Client: The target is the toxin component of a bacterial toxin-antitoxin system.

Target sequence: MEIHWSDEKNDLLKQKFGFGFERIVIALSEGMLLDDRRHVNIERYAHQRQLVVEIEGYAFIVPYVETERGVFLKTFFPSRKAVRSREQEQTWQ

Starting nanobody: QVQLQESGGGLVQAGGSLRLSCAVSGIDVGNTVNYWYRQAPGKQRELVAIIFITDSTFYADSAKGRFTISRDNTKNTVYLQMDNLKPEDTAVYYCNALRRSTRYWGQGTQVTVSS

A model of the two together, with the target as the first chain:
């Protein structure tokens, strides 16, 4: 498989966010990949990269590693910029 | 200036094969995430395949086992090998490249699969 994940982690993410890694795959398919970059802490996570995807106006950080099966998604969490973008989208009436 | 140019499309009978090429200039494909998309008349554009910076690949269900995305850094070219083609694969095929949060598109190449 080209993109995969832990089912147990996926269940936890669904509980926390209301969606799991399947939504990340949908975002990739929709062309909502914003970046593919090295992990910011390369001393601890030298072999990890991060996808940055947009979901409904918010940026999510998706740490992943390359395996012999392809791309293993470890987790995801919102970016601080995504939170500010949601607040900026609210308009006064 | 970054340019992407697709080629290799055409008319082919069902069961046949085509190899699409996406020639890239202005950036190194080895530093990009590359996509193939397609769009059939009256349908929304859909993903076909992704090749990540790491050379790992991802395929839409409709392409799995039949299509192969690849990249040749020496020719700065991305490929889509399409085997066992079906009439439902008829579409305009587009490549794109993502680098540093900027996405670049080609103009597309027509693939037509006859029964």

Consultant: Every structure and binding outcome discussed here is a computational prediction rather than a measurement.

Client: The first trial is S56A in the binder's CDR2, numbering sequentially along each chain. S56 hydrogen-bonds to target E66. What does the edit do to the strength of the complex?

Consultant: It is predicted to weaken it, and the variant has no reliable binding pose. Alanine lacks serine's hydroxyl, so losing that bond to the target's carboxylate is the likely cause. The starting design remains our baseline, the best design so far.

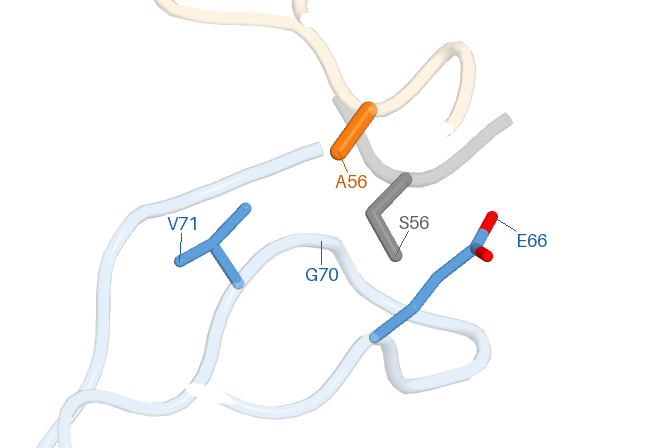
Binder edit S56A beside target E66, G70 and V71, with the old side chain in gray, the new one in orange and target residues in blue. In every panel, a dashed line is a polar contact in that particular model; the text follows the consensus of the predictions, so the two can differ.

Client: Binder L98, in CDR3, rests against target L33, L34 and D35. Is L98F a gain, a loss or neutral for binding?

Consultant: A predicted loss, with the binder's placement left uncertain. Phenylalanine is still hydrophobic, so the trouble may be shape: a broad, rigid ring may not fit where leucine does.

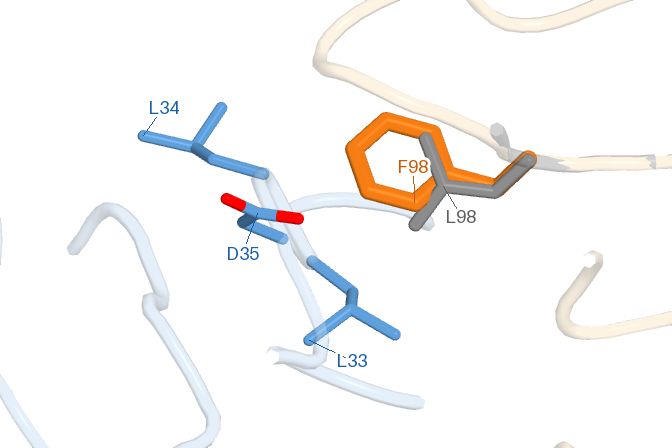
L98F overlaid on the earlier design's pose, with target L33, L34 and D35.

Client: Y35 in the binder's CDR1 only grazes target L28 and L33. Assume Y35R is introduced. Is binding predicted to drop?

Consultant: Yes, it is predicted to drop, and no clear pose emerges. Putting a charge beside two target leucines may be costly even where the original contact is light.

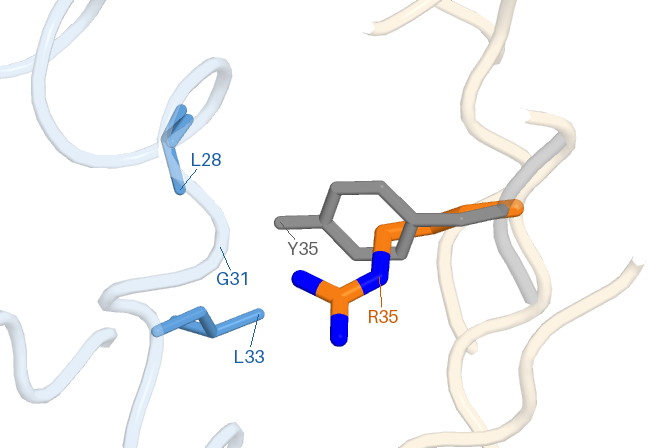
Y35R overlaid on the earlier design's pose, with target L28, G31 and L33.

Client: Back to binder S56 and its hydrogen bond to target E66. Would S56M disrupt binding?

Consultant: Yes, modelled binding is weaker, with no dependable pose. Small alanine and long methionine both fall short, which points to the missing hydroxyl more than to size.

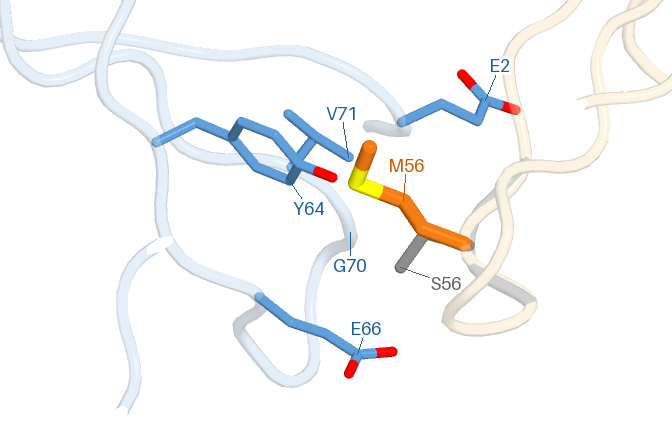
S56M overlaid on the earlier design's pose, near target Y64, E66 and V71.

Client: What does L98Y do to the complex, replacing the binder leucine that lies along target L33, L34 and D35?

Consultant: It weakens the predicted complex, and the new contacts cannot be established. Tyrosine fares like phenylalanine, suggesting that this spot suits an aliphatic side chain better than an aromatic one.

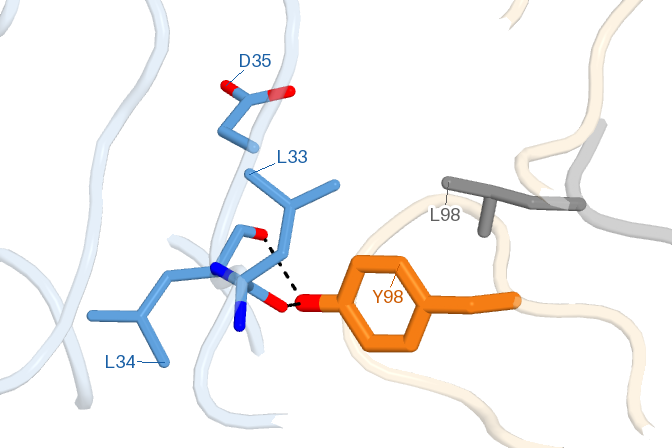
L98Y beside target L33, L34 and D35.

Client: Binder I53 in CDR2 sits against target D36, while S101 in CDR3 brushes target L34 and D35. How would you label I53L/S101G: gain, loss or neutral?

Consultant: Loss, by the prediction, and the pose is unresolved. Leucine moves the side chain's branch point and glycine loosens the backbone. Either could matter, and this trial cannot separate them.

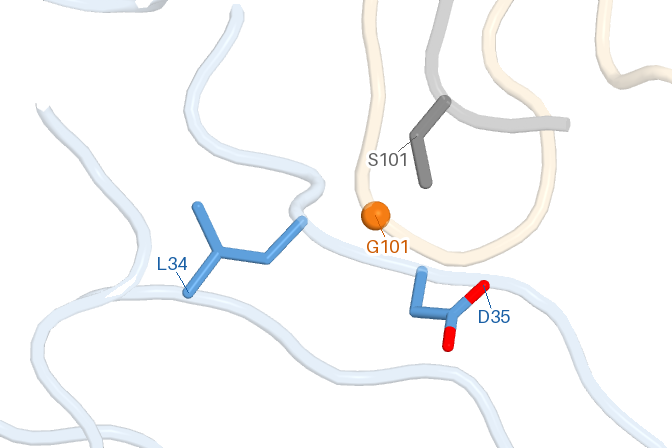
S101G beside target L34 and D35.

Client: R100, in the binder's CDR3, makes only faint contact with target D35. With R100Y, is binding expected to drop?

Consultant: Yes, it is expected to drop, and the binder has no settled position. So faint a contact explains little, though arginine's positive charge may attract the target's acidic D35 and D36 from a distance.

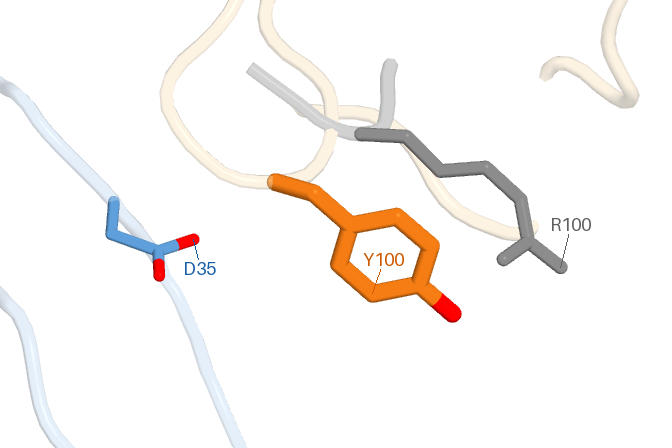
R100Y beside target D35.

Client: Binder V33, in CDR1, nestles against target L33 and D36. Would V33K disrupt binding?

Consultant: Yes, predicted binding suffers, with no trustworthy pose. A nearby aspartate does not guarantee a useful salt bridge, and a long, charged lysine probably suits the target's L33 less well than compact valine does.

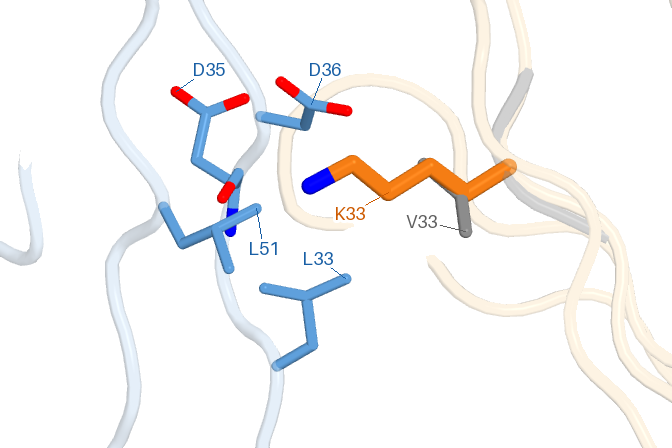
V33K overlaid on the earlier design's pose, with target L33, D35, D36 and L51.

Client: T54 in the binder's CDR2 leans on target E66. What does T54A do to the strength of the complex?

Consultant: It strengthens it greatly in the prediction. A54 still touches target E66, and hydrogen bonds appear elsewhere: from the binder's I53 backbone to target D36, from its S56 backbone to target E66, and from its R103 to the backbone of target G31. The smaller side chain plausibly lets CDR2 settle close enough for its main chain to engage both carboxylates. T54A joins the baseline.

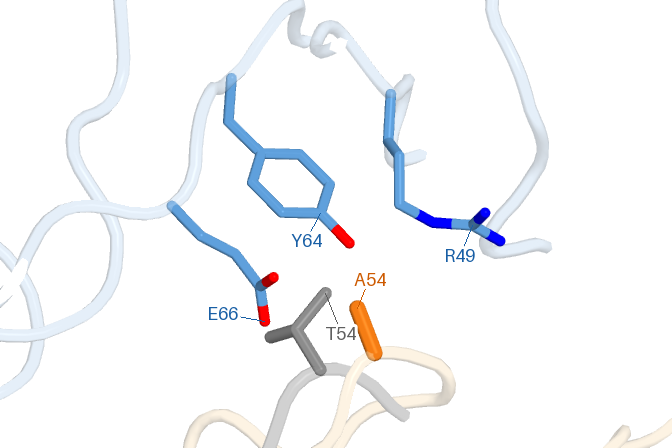
T54A beside target R49, Y64 and E66.

Client: On that baseline comes V33Y/F58K. Binder V33 contacts target L33 and D36, and F58 in CDR2 covers target I3 and V25. Gain, loss or neutral?

Consultant: A large predicted loss, without a credible pose. Tyrosine may crowd the space valine fills, while lysine puts a charge against a hydrophobic patch. Neither edit can be blamed alone.

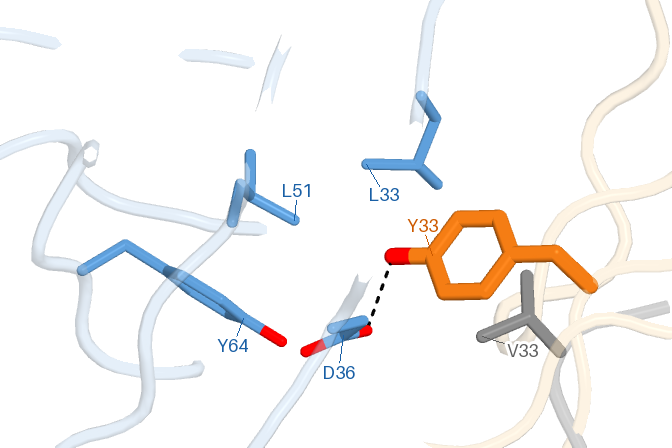
V33Y beside target L33, D36, L51 and Y64.

Client: Suppose A54K/F58G is introduced, where binder A54 touches target E66 and binder F58 meets target I3 and V25. Is binding predicted to fall?

Consultant: Yes, it is predicted to fall sharply, and the binder cannot be placed with confidence. Lysine could in principle pair with target E66, but it adds bulk where trimming helps. Glycine removes the ring from the hydrophobic patch. Either or both may be responsible.

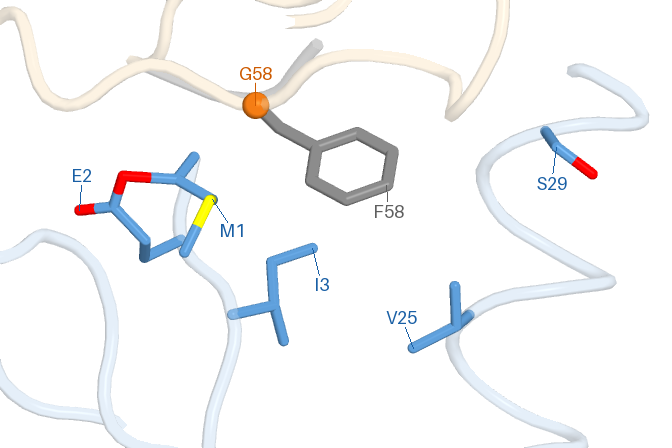
F58G near target I3, V25 and S29.

Client: G30, in the binder's CDR1, has no consistent contact with the target. Would G30S disrupt binding?

Consultant: No, modelled binding looks undisturbed. Serine makes no lasting contact either. The bond from binder R103 to the backbone of target G31 disappears, which suggests that it is dispensable. The baseline keeps G30.

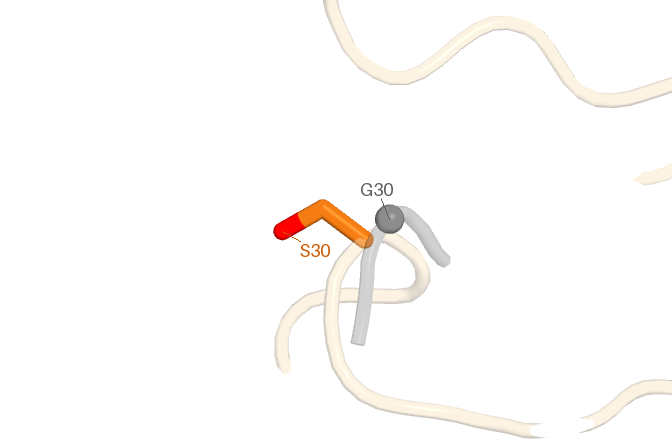
G30S, with no target residue close enough to be drawn.

Client: Binder I53 now lies against target D36 and R49, with its backbone bonded to that aspartate. What does I53T do to the complex?

Consultant: Nothing notable is predicted. T53 keeps the backbone bond and adds a side-chain hydrogen bond to target D36, but gives up isoleucine's packing. The two effects may roughly cancel, especially as a hydroxyl must shed water to make its bond. The edit is not carried forward.

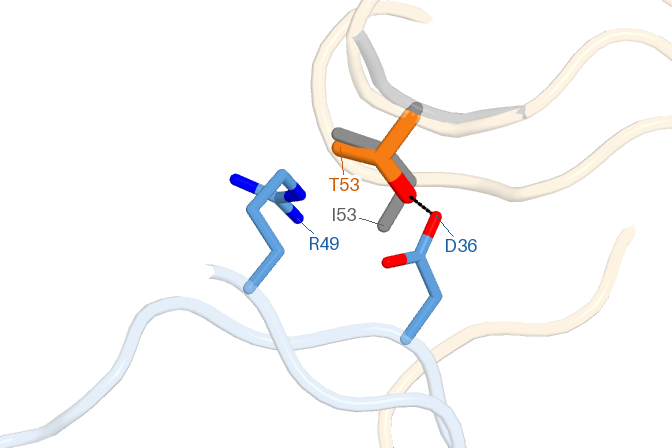
I53T beside target D36 and R49.

Client: Next is A54Y alone, at the binder alanine touching target E66. Is that a gain, a loss or neutral?

Consultant: A large loss in computed binding, with no well-defined pose. Alanine outperforms both threonine and tyrosine as single edits, and the lysine pair fits the same trend. There is probably very little room here when the loop lies close to the target.

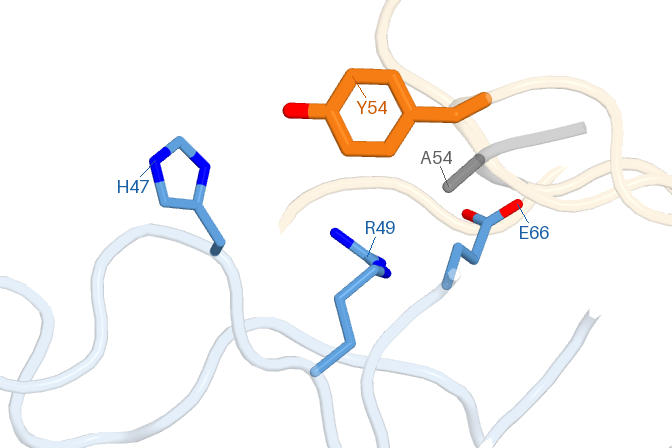
A54Y beside target H47, R49 and E66.

Client: Assume I53V is introduced, shortening the binder isoleucine that contacts target D36 and R49. Is binding predicted to drop?

Consultant: No, it is predicted to rise. V53 retains the backbone bond to target D36 and the packing against D36 and R49, so the contacts do not explain the gain. Valine may offer the same nonpolar contact with an easier fit. Like isoleucine and threonine, it branches at the beta carbon. Leucine does not, though its result is entangled with another edit. I53V joins T54A in the baseline.

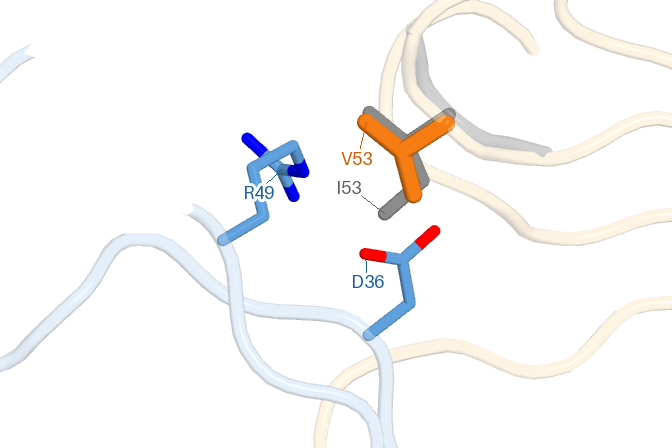
I53V beside target D36 and R49.

Client: In the binder's CDR2, F52 sits among target L28, L51 and V71, and F58 against target I3 and V25. Would F52Y/F58R disrupt binding?

Consultant: Yes, severely, according to the prediction, and no convincing pose remains. Both edits bring polar groups onto hydrophobic surfaces, which is probably costly. Every pair that replaces F58 fares badly, but none isolates its contribution.

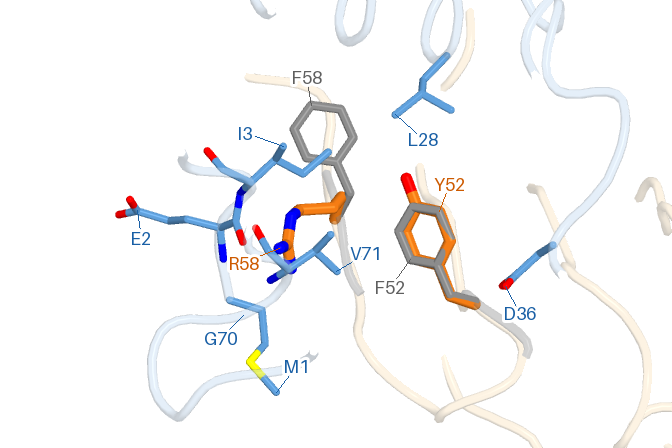
F52Y/F58R overlaid on the earlier design's pose, near target I3, L28, D36 and V71.

Client: In this baseline, binder S56 bonds to target E66 through both its backbone and its side chain. What does S56A do to the complex now?

Consultant: It weakens predicted binding again. This time the pose holds: A56 touches target E66 and keeps the backbone bond, while the side-chain bond is gone. That is clearer evidence that the hydroxyl itself contributes, and S56 stays.

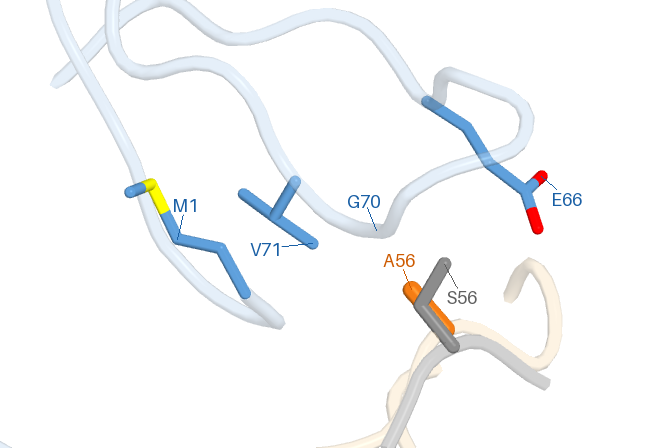
S56A beside target M1, E66, G70 and V71.

Client: Binder N31, in CDR1, makes no stable contact with the target. How would you label N31E?

Consultant: Neutral in the prediction. E31 does not engage the target either. A hydrogen bond appears between binder framework residue R45 and the backbone of target W92, with no evident benefit. The baseline keeps N31.

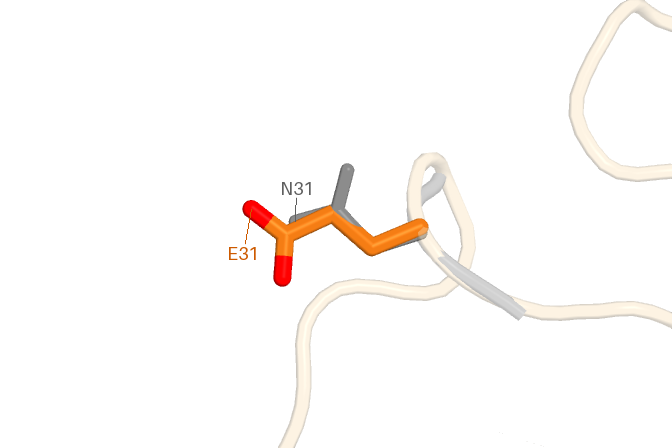
N31E, with no target residue near enough to be drawn.

Client: Binder D55 in CDR2 skims target E66, and binder S101 lightly contacts target L34, D35, Q88 and E89. With D55G/S101G, is binding predicted to drop?

Consultant: No, it is predicted to rise. G55 still only skims target E66, but G101 forms a backbone-to-backbone hydrogen bond with target L34. Glycine may let CDR3 bend into position for that bond, while removing D55 may ease repulsion from target E66. The credit cannot be divided, and S101G also appears in the unfavorable pair with I53L. Both edits enter the baseline.

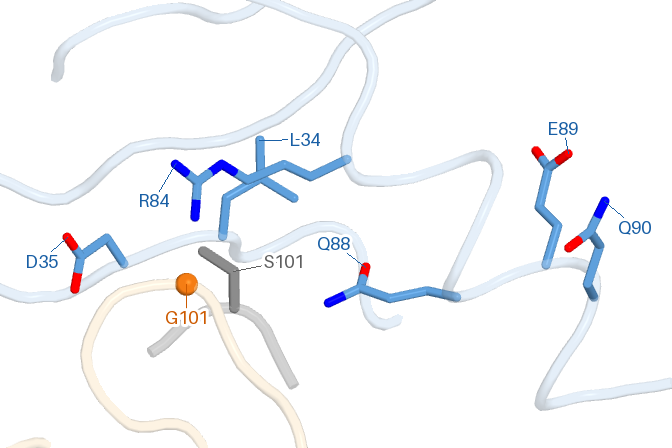
S101G near target L34, D35, Q88 and E89.

Client: Which design comes out best overall?

Consultant: The one carrying I53V/T54A/D55G/S101G. It is predicted to bind far better than the starting nanobody, and its interface is modelled with confidence.

Final sequence: QVQLQESGGGLVQAGGSLRLSCAVSGIDVGNTVNYWYRQAPGKQRELVAIIFVAGSTFYADSAKGRFTISRDNTKNTVYLQMDNLKPEDTAVYYCNALRRGTRYWGQGTQVTVSS

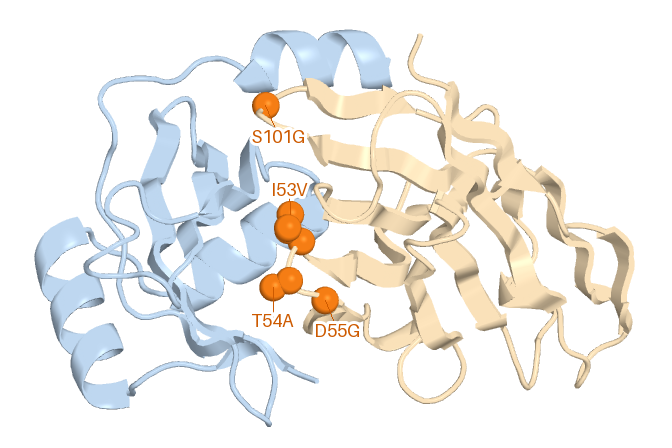
The whole final complex, with the target in pale blue, the binder in pale orange and the side chains that differ from the start as orange spheres.

Client: So what does this target want from a binder?

Consultant: The predictions favor a compact CDR2 whose backbone reaches target D36 and E66. On the binder, that means valine at 53, a side chain as small as alanine at 54, and serine's hydroxyl at 56. Glycines at 55 and 101 are favored as a pair, with the latter bonding to the backbone of target L34.

Around those bonds, they favor well-fitted hydrophobic contacts. Binder F52 meets target L28, L51 and V71, and binder F58 meets target I3 and V25, although the case for keeping both rings comes from paired edits. Binder V33 and L98 supply modest aliphatic side chains around target L33. In the final model, binder Y35 and R103 also bond to the backbones of target L28 and L33 respectively. From the binder's framework, Y37 and W105 touch target W92 and L47 touches target S29, though no trial edits those positions.

The predictions argue against bulk at binder position 54, aromatic rings at 98, lysine at 33, arginine at 35, tyrosine in place of R100, and losing the hydroxyl at 56. The edits at 30 and 31, which lack steady contact, change little. An extra hydrogen bond does not always improve predicted binding here, and every step that does improve it makes side chains smaller while leaving the hydrophobic contacts in place.